# Side-chain substitutions in a minibinder against ribosomal protein uL22c

The target was the large ribosomal subunit protein uL22c from Mesangiospermae.

Target sequence: MTNQKTVADTSSKKNSNSSKEIRVVGKRMGISFLKAQRIIDQIRGRSYEETLMILELMPYRASYLILKLVYSAAANANHNMGLNEANLVLTSAEVNKGIIVKRLRPRAQGRSYMIKRPTCHIKIVLKEKSFMDQSKT

Starting minibinder sequence: DDPVDLMLSHPEKLFSKKGRKKFKRASKRYIKRMRERGSIKRLKLLLRMLERLSEDEYARKHYGKFLDERIEEVKRIIAELESQ

All structures and binding effects described here were inferred by computation, and none was observed experimentally.

## Binder helices 2 to 4, opposite target Glu49, Glu50 and Pro59

The first variant, R42A in binder helix 4, ranked better than the starting design. Binder Arg42 had rested against target Glu49 and formed a salt bridge with it, whereas alanine only grazed that glutamate. Losing a charge pair does not explain a gain. One possibility is that the bridge repaid too little of the cost of ordering and partly desolvating a long side chain, while alanine suited the helix. This variant became the running best.

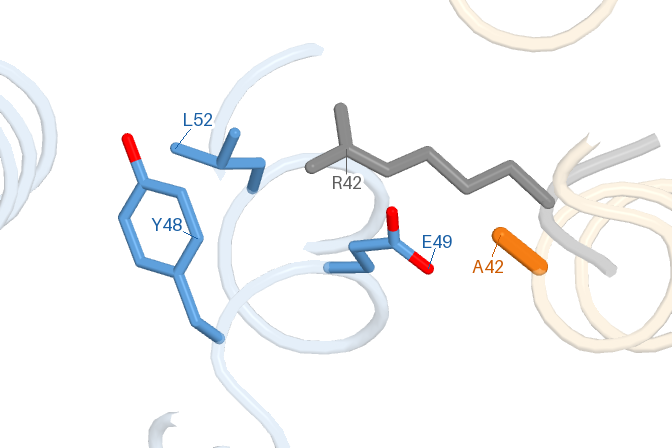
The R42A site with target Tyr48, Glu49 and Leu52; in the close-ups, the old side chain is gray, the new one orange and the target's residues blue. Throughout, dashed lines are the polar contacts of just the one model drawn; the text counts only contacts that most of the models share.

K22S, in helix 3, left the ranking essentially unchanged. Binder Lys22 had made only glancing contact with target loop residues Met58 and Pro59, and the shorter serine made no persistent contact with the target. The lysine therefore seemed to contribute little in this background, and the mutation was not adopted.

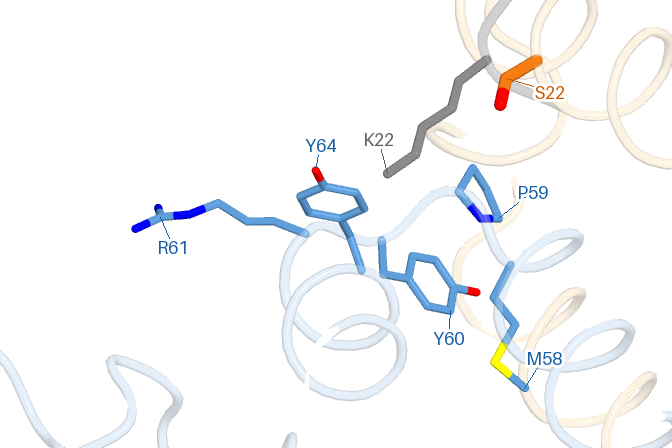
Binder mutation K22S, shown with target Met58, Pro59, Tyr60, Arg61 and Tyr64.

A variant combining L14M in helix 2 with K41S in helix 4 outperformed the running best in silico. Binder Met14 lay against target Pro59 as leucine had, preserving a nonpolar partner for the proline ring, and binder Ser41, like the lysine before it, only brushed target Glu50. Elsewhere, binder Ala26 gained contact with target Glu56. The contacts at the mutated sites offered no clear explanation, and the benefit could not be assigned to either mutation alone. Both were carried forward with R42A.

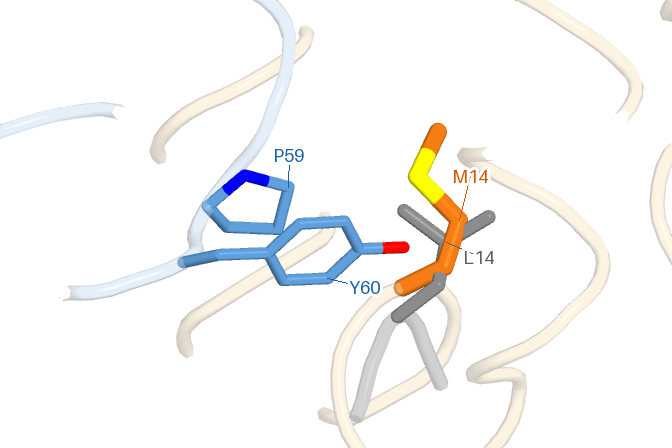
The L14M substitution beside target Pro59 and Tyr60.

## Binder helix 1 and target residues Leu57 to Tyr60

M7V, in helix 1, was predicted to impair binding. Binder Met7 had nestled against target Leu57 and Met58 and made a backbone hydrogen bond to target Tyr60, but valine retained only the Leu57 contact. The binder also shifted on the target. Its Asp1 gained a salt bridge and a backbone hydrogen bond with target Arg46, and its Pro3 met target Glu50. Meanwhile, binder Leu6 came away from target Arg38 and Ile39, and binder Tyr30 lost its hydrogen bond to target Glu56.

Valine is short, branched near the backbone and less favorable in helices, so it probably could not replace the reach of methionine across this nonpolar surface. The new interactions apparently did not compensate, and Met7 was retained.

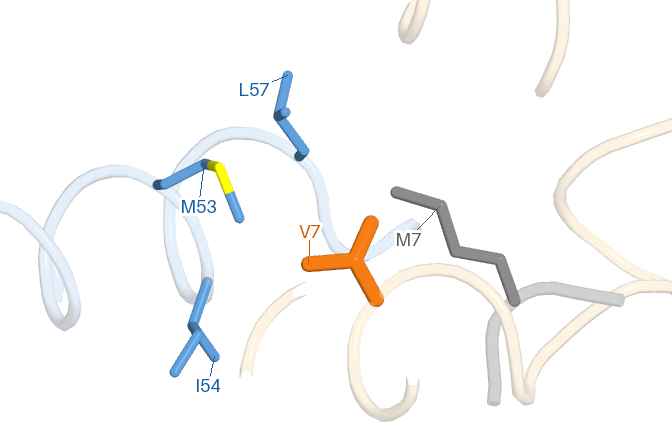
M7V with target Met53, Ile54 and Leu57, the earlier binder superimposed on the new pose.

## The acidic and nonpolar face from target Glu49 to Glu56

With S41H in helix 4, the design underperformed the running best in silico. Binder Ser41 had marginal contact with target Glu50, and histidine had equally marginal contact with target Glu49. The more telling changes lay elsewhere. Although binder Met49 gained contact with target Met53, binder Ala26 and Tyr30 lost their packing against target Glu56 and Leu52, respectively, and the salt bridge from binder Arg29 to target Glu56 disappeared. The ring may thus have indirectly disturbed the seating of helix 3. Serine stayed at this position.

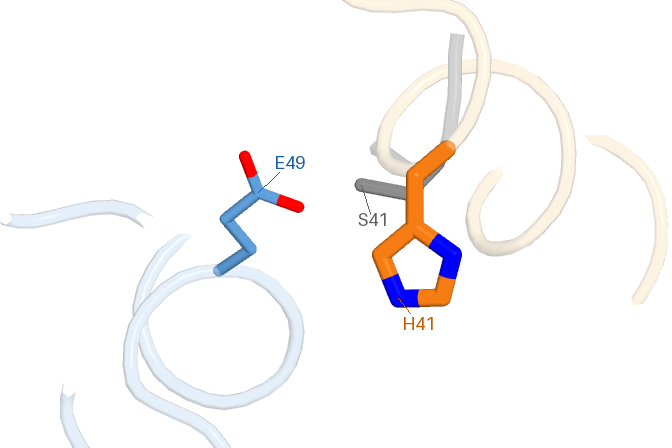
S41H near target Glu49, with the previous binder overlaid on the new pose.

The helix 3 mutation Y30H was predicted to improve binding. Binder Tyr30 had lain across target Leu52, Met53 and Glu56 while hydrogen bonding to the glutamate, and histidine preserved all of these interactions. In addition, binder Lys13 came into contact with target Pro59. A smaller ring that still donates a hydrogen bond may fit this partly nonpolar, partly acidic patch more comfortably, although the unchanged local contacts did not establish a cause. Y30H joined the running best.

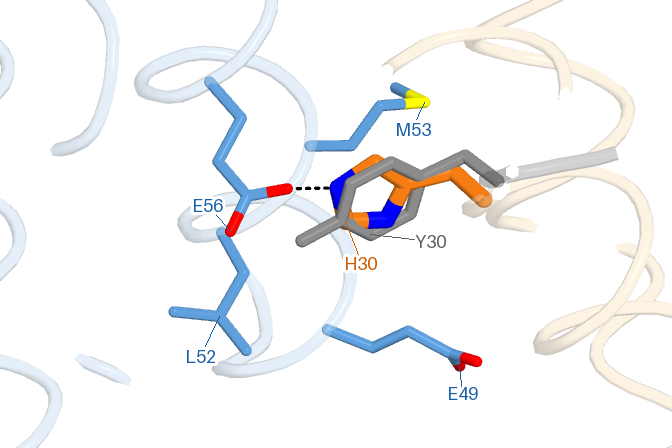
Binder mutation Y30H among target Glu49, Leu52, Met53 and Glu56.

Further along helix 3, R37H ranked about level with the running best. Binder Arg37 had reached target Ala86, whereas histidine gave up that contact and only skimmed target Glu49. The Ala86 contact thus appeared dispensable, but the exchange brought no advantage and arginine was kept.

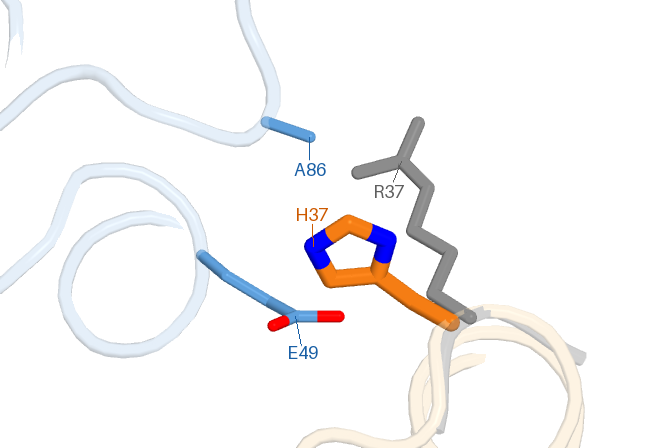
The R37H site with target Glu49 and Ala86.

## Binder helix 1 beside target Arg38, Gln42 and Ile54

P3Q, near the start of helix 1, was predicted to be tolerated, with no appreciable change in rank. Binder Pro3 had sat against target Gln42 and Ile54. Glutamine maintained both contacts and added a backbone hydrogen bond to target Gln42. Because such a bond generally replaces one with water, its net value may have been small. The running best kept its proline.

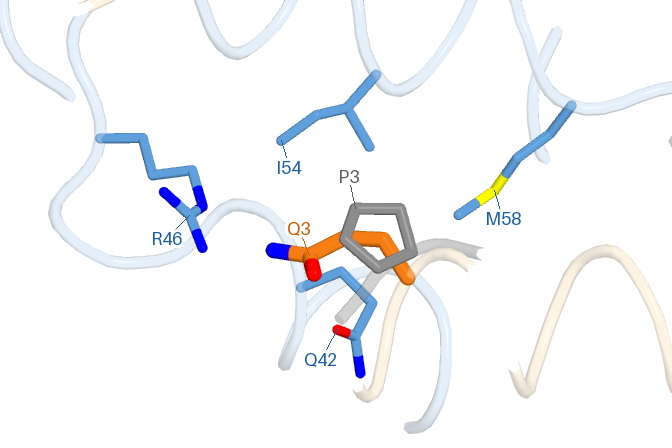
P3Q shown alongside target Gln42, Arg46, Ile54 and Met58.

The paired helix 1 mutations P3L and S9N ranked far worse than the running best. Binder Leu3 kept the proline's contacts with target Gln42 and Ile54 and extended to target Met58. Binder Ser9 had hydrogen bonded to target Arg38, but asparagine made only faint contact with that arginine and with target Tyr60. Binder Leu6 also lost target Ile39, and binder Arg48 came close to the similarly charged target Arg46, although binder Met49 gained contact with target Leu57.

The lost hydrogen bond, looser packing of helix 1 and charge repulsion were all plausible contributors. Neither mutation was tested alone, so the large penalty could not be divided between them, and both were discarded.

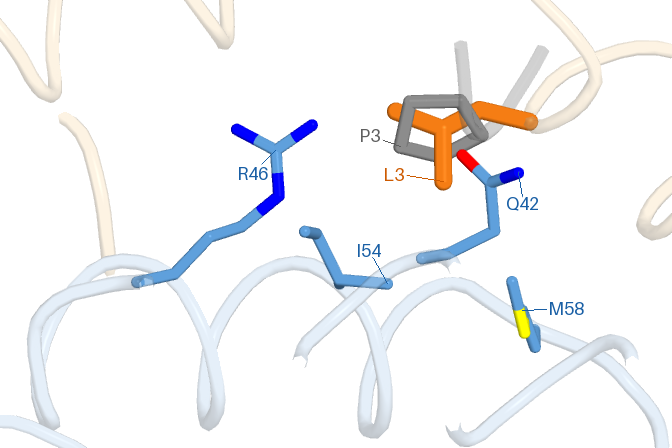
The P3L substitution with target Gln42, Arg46, Ile54 and Met58.

## Binder helix 3 along target Glu49, Glu56 and Leu57

R37N was predicted to have little effect on binding. It exchanged the contact between binder Arg37 and target Ala86 for a hydrogen bond from asparagine to target Glu49. Together with the histidine variant, this suggested that the position needed neither a long side chain nor a positive charge. The running best was unchanged.

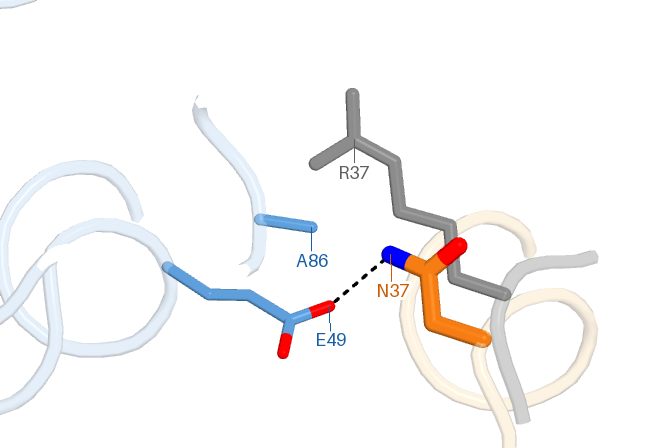
Binder mutation R37N in relation to target Glu49 and Ala86.

The R29M variant ranked neither better nor worse to any clear degree. Binder Arg29 had formed a salt bridge with target Glu56, which the uncharged methionine scarcely contacted. The bridge was presumably worth little, perhaps because water screened it or because binder His30 still supplied a polar partner for the same glutamate. The mutation was not carried forward.

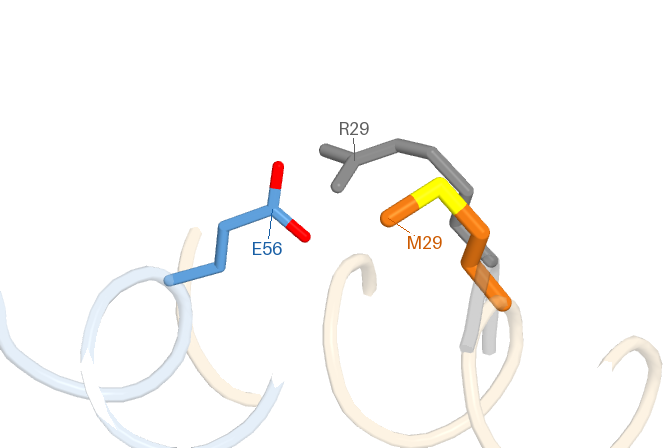
R29M opposite target Glu56.

Introducing M34F and R37K together also left predicted binding about the same. Binder Phe34 covered target Glu49 and Met53 as methionine had, while binder Lys37 replaced the arginine's contact at target Ala86 with a salt bridge to target Glu49. An aromatic ring and a new charge pair thus yielded no net gain, though opposing effects of the two mutations could not be excluded. Neither was kept.

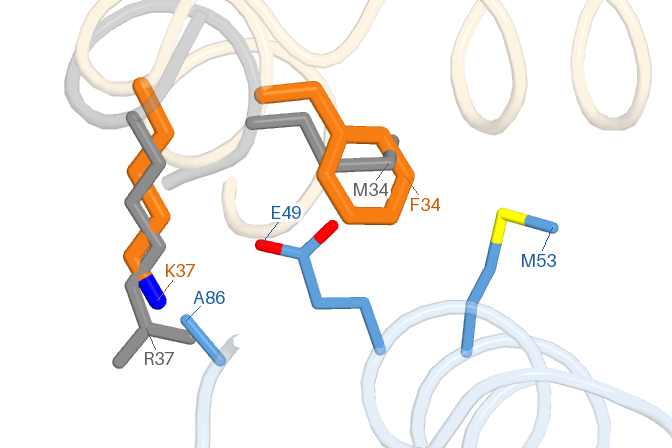
M34F and R37K with target Glu49, Met53 and Ala86.

S27Y was predicted to be tolerated without being advantageous. Despite its much greater size, binder Tyr27 remained at the fringe of target Leu57, just as serine had. Nearby contacts were redistributed: binder Lys22 and Ala26 gained packing against target Pro59 and Leu57, respectively, while binder Lys13 lost target Pro59 and binder Leu6 lost its backbone hydrogen bond to target Tyr60. These changes may have offset one another, and serine was retained.

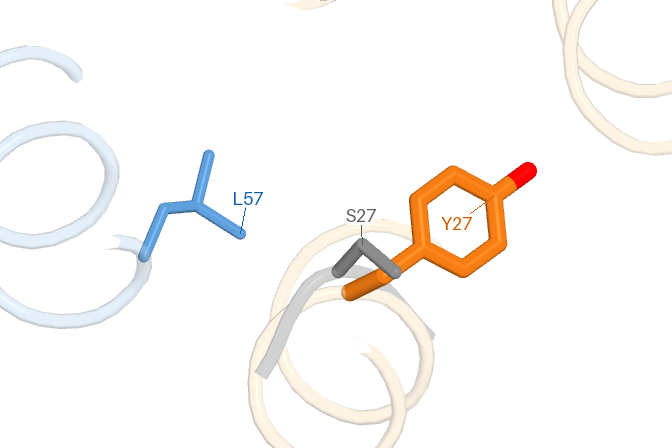
The S27Y site next to target Leu57.

## Binder helices 1, 3 and 4 around target Met53, Ile54 and Leu57

In helix 4, L45Y was predicted to diminish binding. Binder Leu45 had fitted against target Arg46, Glu50, Met53 and Ile54, a surface formed by nonpolar residues and the carbon portions of charged ones. Tyrosine added a hydrogen bond to target Arg46 and preserved most of the packing, but lost contact with target Glu50. A compact aliphatic side chain probably matched this site better than a long, flat ring with a polar tip, and Leu45 remained in the running best.

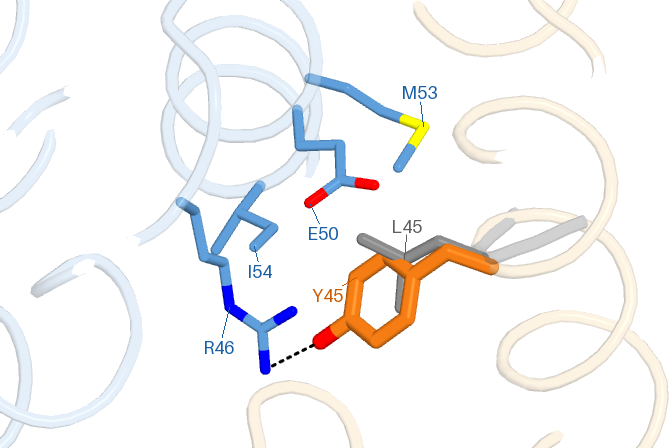
Binder mutation L45Y amid target Arg46, Glu50, Met53 and Ile54.

S27T, in helix 3, performed on a par with the running best in silico. Threonine, like serine and tyrosine at this binder position, had only a tenuous contact with target Leu57. Binder Arg48 again approached target Arg46, here without an evident penalty, which suggested that this pairing of positive charges was unlikely by itself to explain the result for P3L with S9N. The mutation was not adopted.

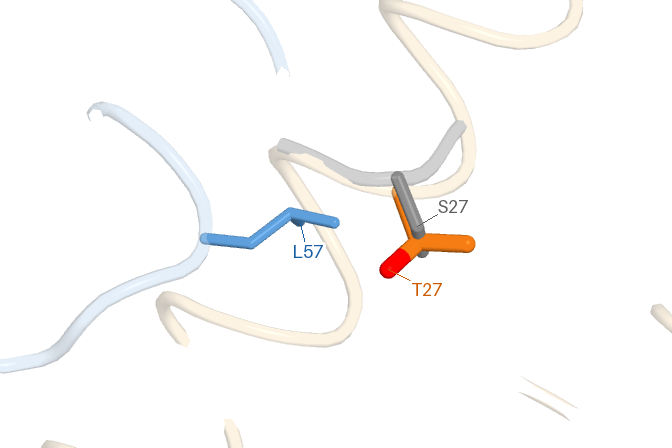
S27T shown with target Leu57.

The combination of P3F in helix 1 and H30I in helix 3 was predicted to be damaging. Binder Phe3 retained contact with target Gln42 and Ile54, reached target Met58 and made a backbone hydrogen bond to the glutamine. Binder Ile30 still touched target Met53 and Glu56, but exchanged target Leu52 for Leu57 and could not reproduce the histidine's hydrogen bond to Glu56. Elsewhere, binder Arg33 formed a salt bridge with target Glu56, binder Ala42 and Met49 met target Glu50 and Leu57, respectively, and binder Met34 lost target Met53.

Removing the hydrogen-bonding ring at binder position 30 was a reasonable explanation, but so was adding nonpolar bulk at position 3, and this variant did not separate the two. Both mutations were set aside.

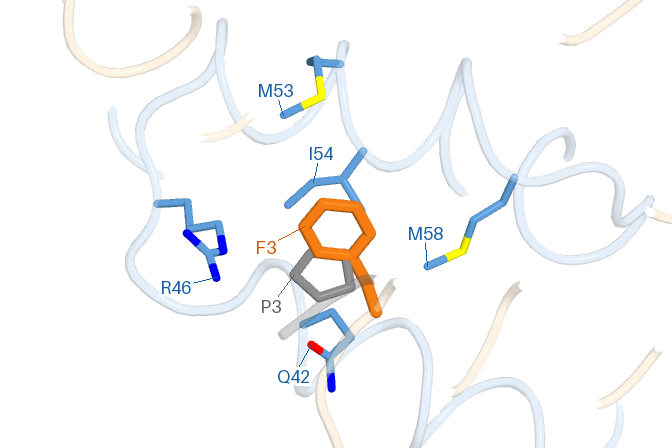
The P3F substitution with target Gln42, Arg46, Met53, Ile54 and Met58.

## The interface as a whole

The best design overall carried L14M, Y30H, K41S and R42A. It ranked far better than the starting design, and its interface was predicted with confidence.

Final minibinder sequence: DDPVDLMLSHPEKMFSKKGRKKFKRASKRHIKRMRERGSISALKLLLRMLERLSEDEYARKHYGKFLDERIEEVKRIIAELESQ

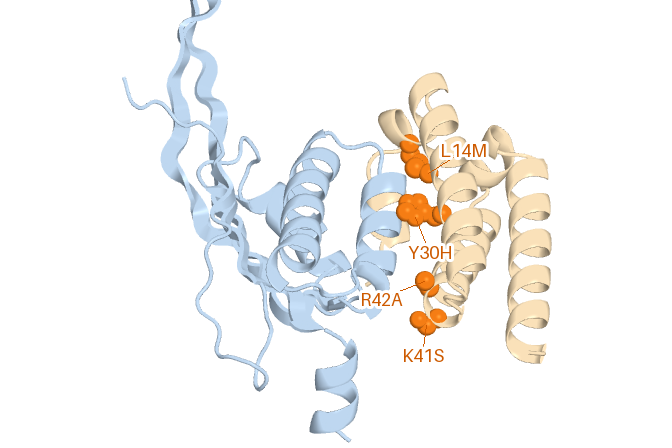
The complete final complex, with the target in pale blue, the binder in pale orange and the side chains that differ from the start as orange spheres.

The predictions favored a binder that covered the target's nonpolar residues from Leu52 to Tyr60 with side chains of suitable shape. On the binder, this meant a long, flexible methionine at position 7, an aliphatic leucine at 45, and a ring at 30 able to hydrogen bond to target Glu56, with histidine preferred to tyrosine. Nonpolar residues at binder positions 14 and 34 extended the coverage to target Pro59 and Met53. Binder Leu6, Phe23 and Leu46 also formed part of the modelled core, although they were never mutated, and binder Ser9 provided a polar link to target Arg38.

At the margins, the favored design had small residues at binder positions 41 and 42, while positions 22, 27, 29 and 37 accepted the substitutions tried without benefit. Added hydrogen bonds and salt bridges were poor guides to predicted improvement. The predictions argued against valine at binder position 7, histidine at 41 and tyrosine at 45. They also disfavored large nonpolar residues at position 3 when paired with S9N or H30I, so the more cautious choice would be to keep proline or glutamine there and preserve the hydrogen bonds to target Arg38 and Glu56.